Researcher: How does the starting antibody Fv sit on its target, a C_GCAxxG_C_C family protein from Lentisphaerota?

Target: MNKAVELFTAVPKMHNCAQAVAAGCGADENLVKELSCCGGGKAPGGRCGALHGALLFVPPEKHEVVIREFVNAAGSESCREIKTGTPPFPCSECVRCAAELVEKYR

Starting design: VH: EVQLVESGGVLVKPGGSLKLSCAASGFTFSEYWMSWVRQTPEKRLEWVATIDQGGSSTYYTDDVKGRFTVSRDNARNNLFLQMSHLRSEDTGIYYCSRSRIPSFLDFWGRGTTLTVSS VL: DIQMTQSPTSLSVSVGETVTITCRISENIDGALAWYQQKEGKSPQLLVYAADILKDGVPSRFSGSGSGTQYSLKINSLQSEDFGNYYCQHFLGDKYTFGGGTKVEIK

Modelled complex:
Amino acid sequence: MNKAVELFTAVPKMHNCAQAVAAGCGADENLVKELSCCGGGKAPGGRCGALHGALLFVPPEKHEVVIREFVNAAGSESCREIKTGTPPFPCSECVRCAAELVEKYR
Amino acid sequence: EVQLVESGGVLVKPGGSLKLSCAASGFTFSEYWMSWVRQTPEKRLEWVATIDQGGSSTYYTDDVKGRFTVSRDNARNNLFLQMSHLRSEDTGIYYCSRSRIPSFLDFWGRGTTLTVSS
Amino acid sequence: DIQMTQSPTSLSVSVGETVTITCRISENIDGALAWYQQKEGKSPQLLVYAADILKDGVPSRFSGSGSGTQYSLKINSLQSEDFGNYYCQHFLGDKYTFGGGTKVEIK
Repeated sequence: MNKAVELFTAVPKMHNCAQAVAAGCGADENLVKELSCCGGGKAPGGRCGALHGALLFVPPEKHEVVIREFVNAAGSESCREIKTGTPPFPCSECVRCAAELVEKYR
Repeated sequence: EVQLVESGGVLVKPGGSLKLSCAASGFTFSEYWMSWVRQTPEKRLEWVATIDQGGSSTYYTDDVKGRFTVSRDNARNNLFLQMSHLRSEDTGIYYCSRSRIPSFLDFWGRGTTLTVSS
Repeated sequence: DIQMTQSPTSLSVSVGETVTITCRISENIDGALAWYQQKEGKSPQLLVYAADILKDGVPSRFSGSGSGTQYSLKINSLQSEDFGNYYCQHFLGDKYTFGGGTKVEIK
């Protein structure tokens, strides 16, 4: 299980999906705290928080391919569309997918 | 060492057009979200526009949508604000600013003054 | 729309006094609140982000606090260089919103 998923699924819950991806990718405590507002579809444009957090660690020229591969796995980049898809894609899988994409493209 | 230097602010008549520029140095420009914020003559701060690192996502305050376009040139470390259909309420000091994450603005430029008056 | 109320609008104080500025927001912003200082003739400068994290280089007499819908900036033992305007700012979704400002001036 990758570090981001461990953080996201820990009990008690301490990280939203954006925070979990960032922390799992080596963000310091202050950067993690900055992402408190980015879970639950609150990232800019309603983007999945896991994807939003991942893009912080990916060079801008790779953002398009990362977004495309994320959408292929999760069905959308929109948090609402992912959660209401058929079948719905779990938030923990969004976190895993996003963290793996950081490792692939960082 | 970080510098943001705005330019292009002048006196323009209502209905006019203008392009503001912001030159960035001392940091890796392409890693930052960039924003325009203006300060009215009454000293209120009003967010205008934000652009992500690659320029693919742009966001605007409601009253400038359709009139203003934010863009960036990462090869030359420049941020731009193209403005059209200018109104007197667009008068102010325009700052460019940066953020690693779009939650706060960690460095602000010196500002450039736009006056929209007949 | 998110409403933001910054108070007080102005303060007249002496060096050494303790100042508290408050920002109230109509929605829970999950701690995404920043404080800026603007000295006369200068651009705004970040003091506090994420509600209570002091930016590097900012004197420890400044502190931020709060959660949910109410946040404060405190200046302990105000110094002569602290006079100026102060603004809170929140971020939610894709929008920045600034408070109306607080002018801190010498008594």

Modeller: All structures and binding outcomes here come from a structure prediction model, not from measurement. Numbering is sequential along each chain, and antibody residues are marked heavy or light.

In CDR-H3, heavy Ile101 nestles against target Leu31, Glu34, Leu35 and Leu56. The target's loop residue Pro44 is surrounded by heavy Trp33, Tyr59 and Pro102 and light Phe91 and Asp94. Light Asp30 and Asp52 form salt bridges with target Lys42 and Lys33 respectively.

Researcher: The first round changes heavy isoleucine 101 to valine and light aspartate 30 to histidine. What happens?

Modeller: Predicted binding is far weaker, and no reliable pose emerges. Valine shortens the side chain that meets the target's leucines, and histidine removes the charge paired with target Lys42. Either could be responsible.

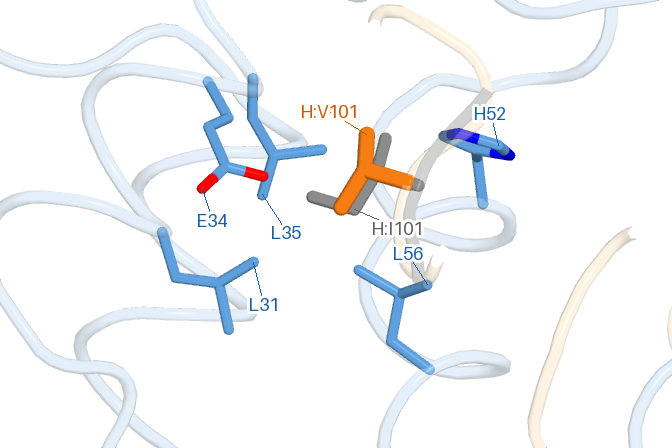
Heavy isoleucine 101 to valine, overlaid on the earlier pose, with the old side chain gray, the new one orange, and target Leu31, Glu34, Leu35, His52 and Leu56 blue. In every panel, a dashed line is a polar contact in that particular model; only those that persist from model to model count as bonds in the text.

Researcher: And light aspartate 30 to tyrosine alone?

Modeller: A large predicted loss, again without a dependable pose. The aspartate touches target Ser36 and Cys37 and pairs with Lys42, a role a bulky neutral ring probably cannot fill. The starting design stays.

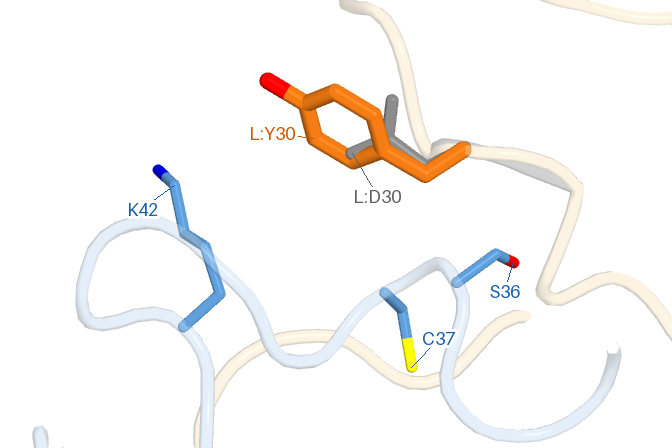
Light aspartate 30 to tyrosine, beside target Ser36, Cys37 and Lys42.

Researcher: What about light tyrosine 49 to serine?

Modeller: That is predicted to be beneficial, giving the best design so far. This framework tyrosine rests against target Glu34. Serine keeps the contact and adds a hydrogen bond, and light Ala50 now reaches the same glutamate. The shorter side chain seems to place its hydroxyl better for the carboxylate.

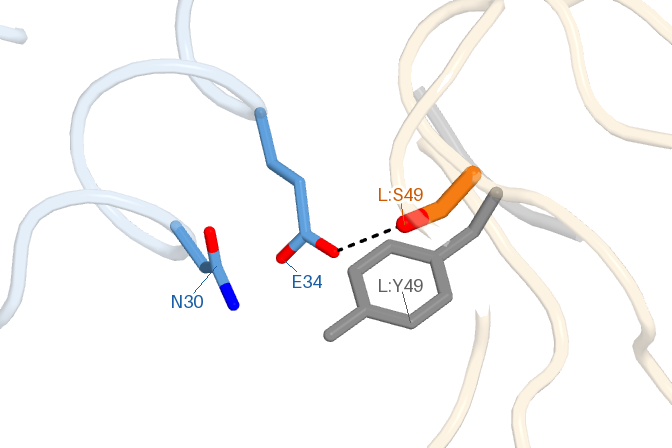
Light tyrosine 49 to serine, with target Asn30 and Glu34.

Researcher: On that design, heavy tyrosine 59 to histidine with light serine 49 to isoleucine?

Modeller: This is expected to be a much weaker binder, and it cannot be placed with confidence. Isoleucine has no hydroxyl for target Glu34, and histidine offers target Pro44 a smaller, more polar ring. Their effects cannot be separated.

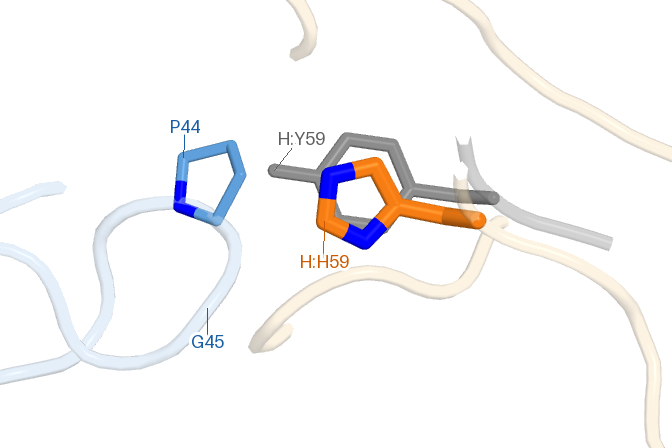
Heavy tyrosine 59 to histidine, near target Pro44 and Gly45.

Researcher: Heavy serine 30 to alanine?

Modeller: The mutation is predicted to be neutral and is not kept. Either residue at this CDR-H1 position only grazes target Pro60, so the hydroxyl appears to contribute little.

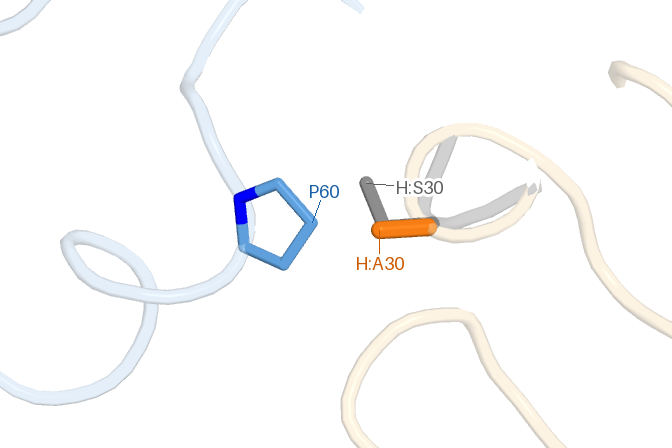
Heavy serine 30 to alanine, beside target Pro60.

Researcher: What comes of heavy phenylalanine 104 to tyrosine with light isoleucine 53 to leucine?

Modeller: Predicted binding is stronger, and both join the best design so far. The ring at heavy 104 stays against target Glu34, while light Leu53 adds that glutamate to its contacts with target Asn30 and Lys33. Light Lys55 also gains a salt bridge to it. In exchange, heavy Ile101 and light Ala50 leave the glutamate, and light Asp30 loses a backbone hydrogen bond with target Ser36. The rearrangement may explain the gain, but neither mutation can be credited alone.

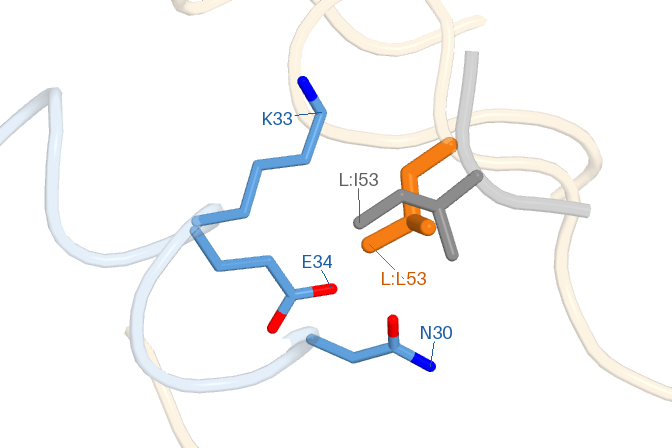
Light isoleucine 53 to leucine, with target Asn30, Lys33 and Glu34.

Researcher: How does light aspartate 52 to isoleucine fare?

Modeller: It is predicted to be deleterious. The CDR-L2 salt bridge to target Lys33 disappears, and isoleucine finds no lasting partner. Light Ala50 and Leu53 also lose contacts, suggesting that the charge pair holds this loop against the target helix.

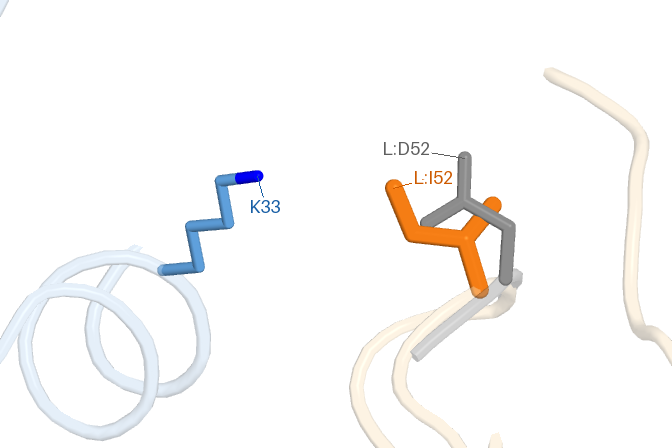
Light aspartate 52 to isoleucine, near target Lys33.

Researcher: Heavy tyrosine 104 to glutamate?

Modeller: Predicted binding is much weaker. A carboxylate replaces the ring beside target Glu34, and the like charges probably repel. New contacts, from heavy Tyr59 to target Gly45 and heavy Ser103 to target Cys37, do not compensate.

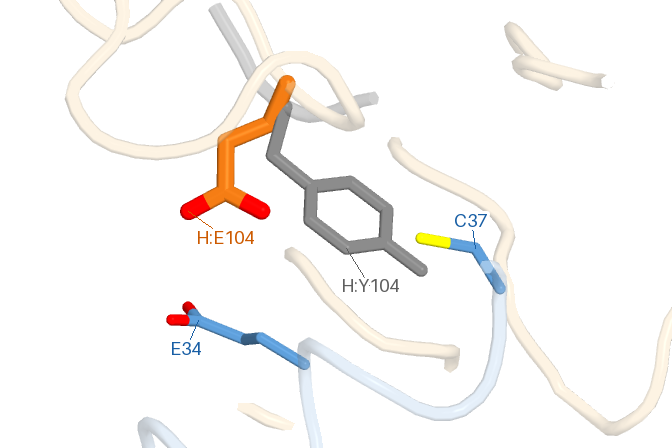
Heavy tyrosine 104 to glutamate, with target Glu34 and Cys37.

Researcher: And heavy tyrosine 104 to arginine, together with heavy serine 57 to leucine?

Modeller: That pair gives a predicted loss. Arginine does form a salt bridge with target Glu34, and leucine reaches target Arg47 where serine had no stable contact. However, heavy Arg100 loses its hydrogen bond to the backbone of target Leu56, heavy Ile101 leaves target Leu35, and heavy Gln53 leaves target Pro60. The added contacts may not repay that disturbance.

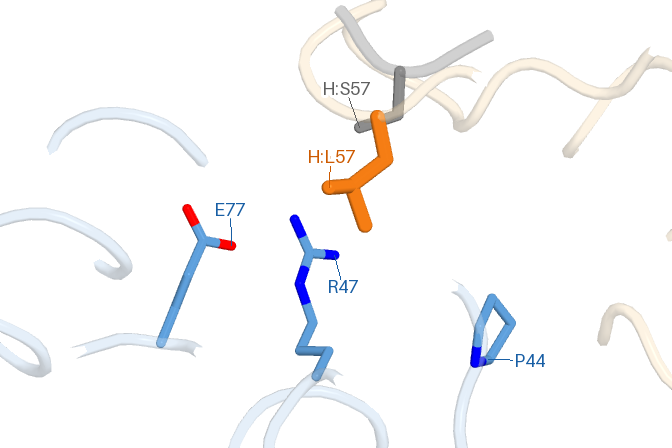
Heavy serine 57 to leucine, with target Pro44, Arg47 and Glu77.

Researcher: What about light leucine 53 to lysine plus light glycine 93 to aspartate?

Modeller: The result is expected to be a weaker binder. Leucine lies against target Asn30, Lys33 and Glu34, whereas lysine only brushes the first two, perhaps repelled by the target lysine. Light 93 makes no steady contact either way. The salt bridge from light Asp30 to target Lys42 also breaks, and either mutation could contribute.

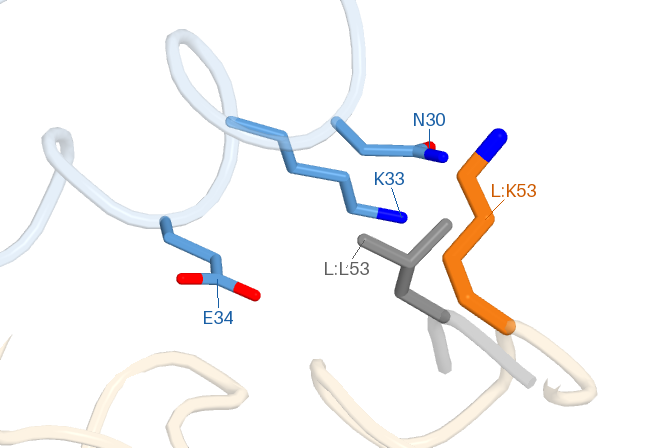
Light leucine 53 to lysine, beside target Asn30, Lys33 and Glu34.

Researcher: Heavy glutamine 53 to valine and light phenylalanine 91 to valine?

Modeller: Together they are predicted to be deleterious. In the best design so far, heavy Gln53 spans target Pro60 and His63, but valine reaches only the proline. Light 91 gives up target Pro44 and merely skims Cys37. Both valines seem too short to cover the same surface.

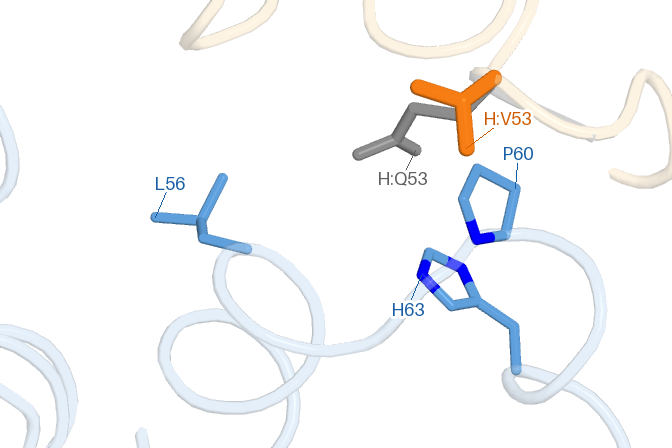
Heavy glutamine 53 to valine, with target Leu56, Pro60 and His63.

Researcher: The next round takes heavy tryptophan 33 to isoleucine and light glycine 93 to glutamate. With what result?

Modeller: A large predicted loss. Tryptophan lies against target Pro44, while isoleucine holds no contact, and heavy Gln53 comes away from target Pro60 and His63. Light 93 remains out of contact. Aromatic faces suit proline rings, so losing the indole is a plausible cause, though replacing a flexible glycine may also matter.

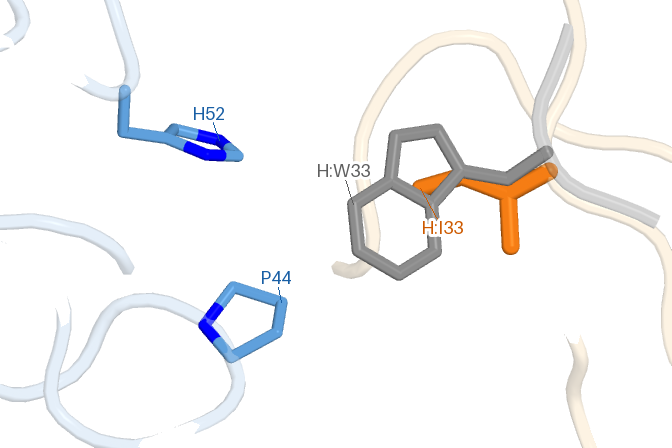
Heavy tryptophan 33 to isoleucine, near target Pro44 and His52.

Researcher: Heavy isoleucine 101 to leucine?

Modeller: Predicted binding is weaker. Leucine still meets target Leu31, Leu35 and Leu56, and adds Glu34. But heavy Arg100 loses its hydrogen bond to target Leu56, and heavy Gln53 leaves target His63. Moving the side chain's branch point may shift how CDR-H3 settles.

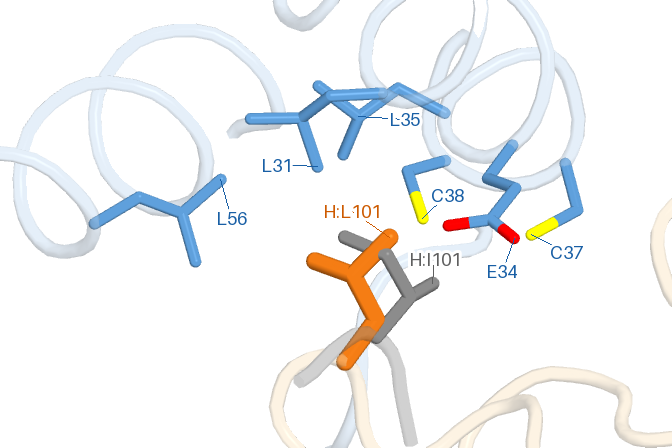
Heavy isoleucine 101 to leucine, among target Leu31, Glu34, Leu35 and Leu56.

Researcher: What of heavy tyrosine 104 to leucine with light leucine 53 to methionine?

Modeller: That is expected to be a far weaker binder. Both replacements touch the same target residues as before, but the salt bridge between light Lys55 and target Glu34 is gone. The contacts do not fully explain so large a drop.

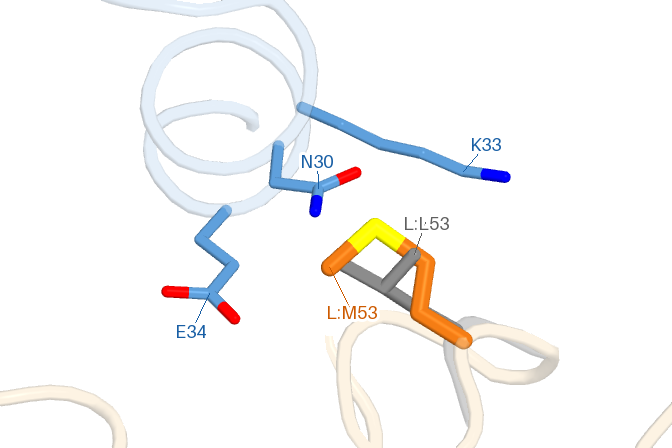
Light leucine 53 to methionine, with target Asn30, Lys33 and Glu34.

Researcher: Heavy glutamate 31 to tryptophan?

Modeller: A predicted gain, and this becomes the best design so far. The CDR-H1 glutamate has no steady partner, whereas tryptophan spreads over target Phe57, Val58, Pro59 and Pro60. Its broad ring probably buries this nonpolar stretch, and no existing contact is given up.

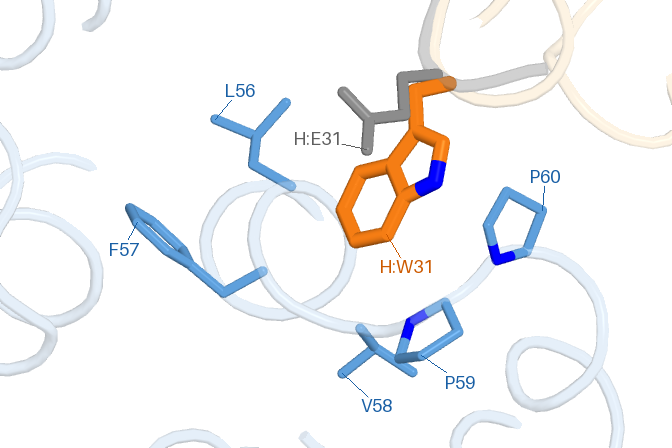
Heavy glutamate 31 to tryptophan, with target Leu56, Phe57, Val58, Pro59 and Pro60.

Researcher: And heavy proline 102 to leucine?

Modeller: It is predicted to be deleterious. Proline touches target Pro44 and His52, and leucine keeps only the former. Heavy Ile101 gains contacts but leaves target Leu31, while light Phe91 and Asp94 stop packing against target Pro44. Proline's compact, rigid ring may help organize both patches.

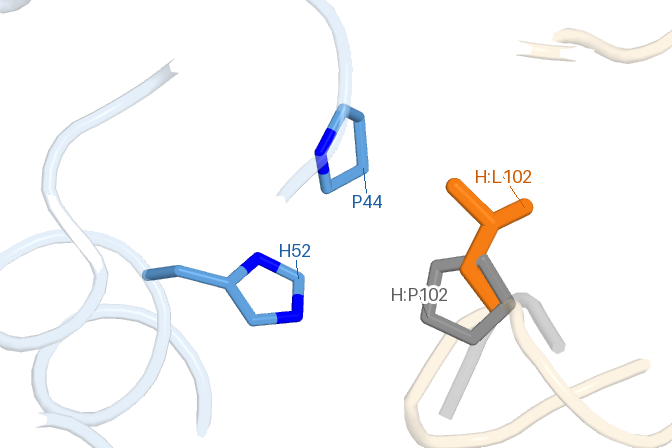
Heavy proline 102 to leucine, near target Pro44 and His52.

Researcher: Heavy serine 30 to tyrosine?

Modeller: Predicted binding is essentially unchanged, so serine stays. Tyrosine makes fuller contact with target Pro60, but heavy Trp31 trades that proline for target Leu56. The neighbours may simply be competing for one surface.

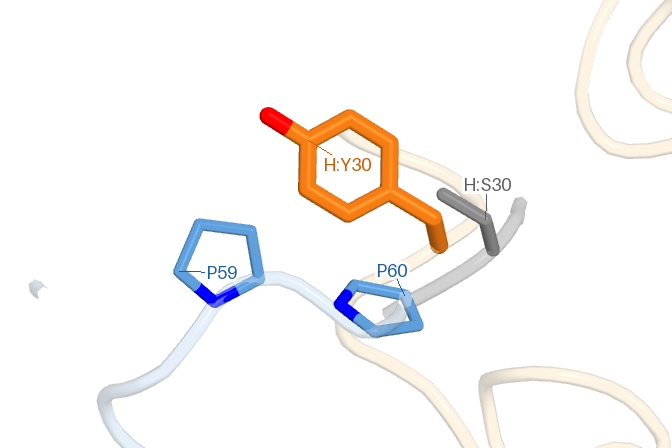
Heavy serine 30 to tyrosine, beside target Pro59 and Pro60.

Researcher: How about light aspartate 94 to proline?

Modeller: That brings a predicted loss. In the best design so far, this CDR-L3 aspartate rests on target Pro44 and hydrogen bonds to the backbone of target Gly45. Proline's side chain cannot make that bond and only grazes target Pro44, which likely accounts for the result.

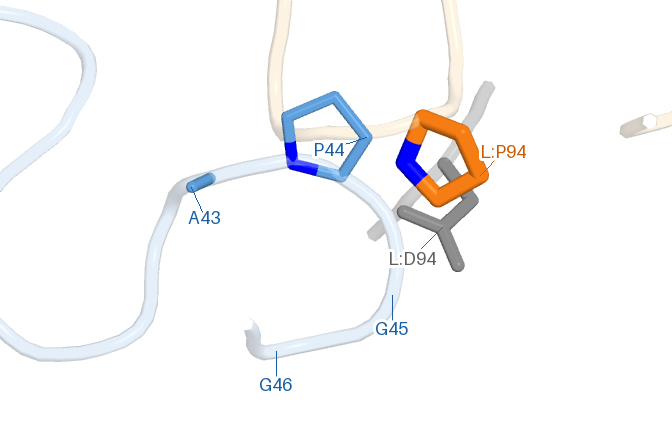
Light aspartate 94 to proline, with target Ala43, Pro44, Gly45 and Gly46.

Researcher: Which design is best overall?

Modeller: The one carrying heavy glutamate 31 to tryptophan, heavy phenylalanine 104 to tyrosine, light tyrosine 49 to serine and light isoleucine 53 to leucine. Its predicted binding is far stronger than the starting design's, and its interface is modelled with confidence.

Final design: VH: EVQLVESGGVLVKPGGSLKLSCAASGFTFSWYWMSWVRQTPEKRLEWVATIDQGGSSTYYTDDVKGRFTVSRDNARNNLFLQMSHLRSEDTGIYYCSRSRIPSYLDFWGRGTTLTVSS VL: DIQMTQSPTSLSVSVGETVTITCRISENIDGALAWYQQKEGKSPQLLVSAADLLKDGVPSRFSGSGSGTQYSLKINSLQSEDFGNYYCQHFLGDKYTFGGGTKVEIK

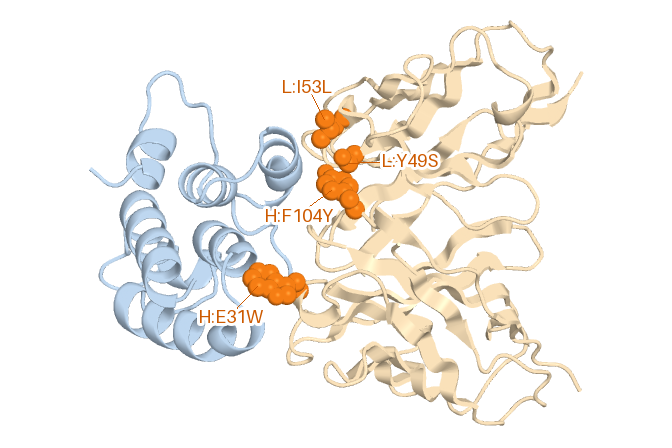
The whole final complex, with the target pale blue, the antibody pale orange and side chains that differ from the start as orange spheres.

Researcher: So what does this target want from a binder?

Modeller: The predictions favor closely fitted nonpolar side chains: tryptophan at heavy 31 over target Phe57 to Pro60, isoleucine at heavy 101 among the target's leucines, and rings at heavy 33, heavy 102 and light 91 around target Pro44. Around target Glu34, they favor a small hydrogen bond donor at light 49, tyrosine at heavy 104 and leucine at light 53. The preferences at heavy 33 and 104 and light 53 and 91 rest wholly or mostly on paired mutations, so they are less certain.

They also favor aspartates at light 30, 52 and 94, facing target Lys42, Lys33 and the Gly45 backbone respectively. They argue against removing those acids, placing a negative charge beside target Glu34, or reshaping heavy 101 and 102, where even exchanging isoleucine for leucine weakens predicted binding.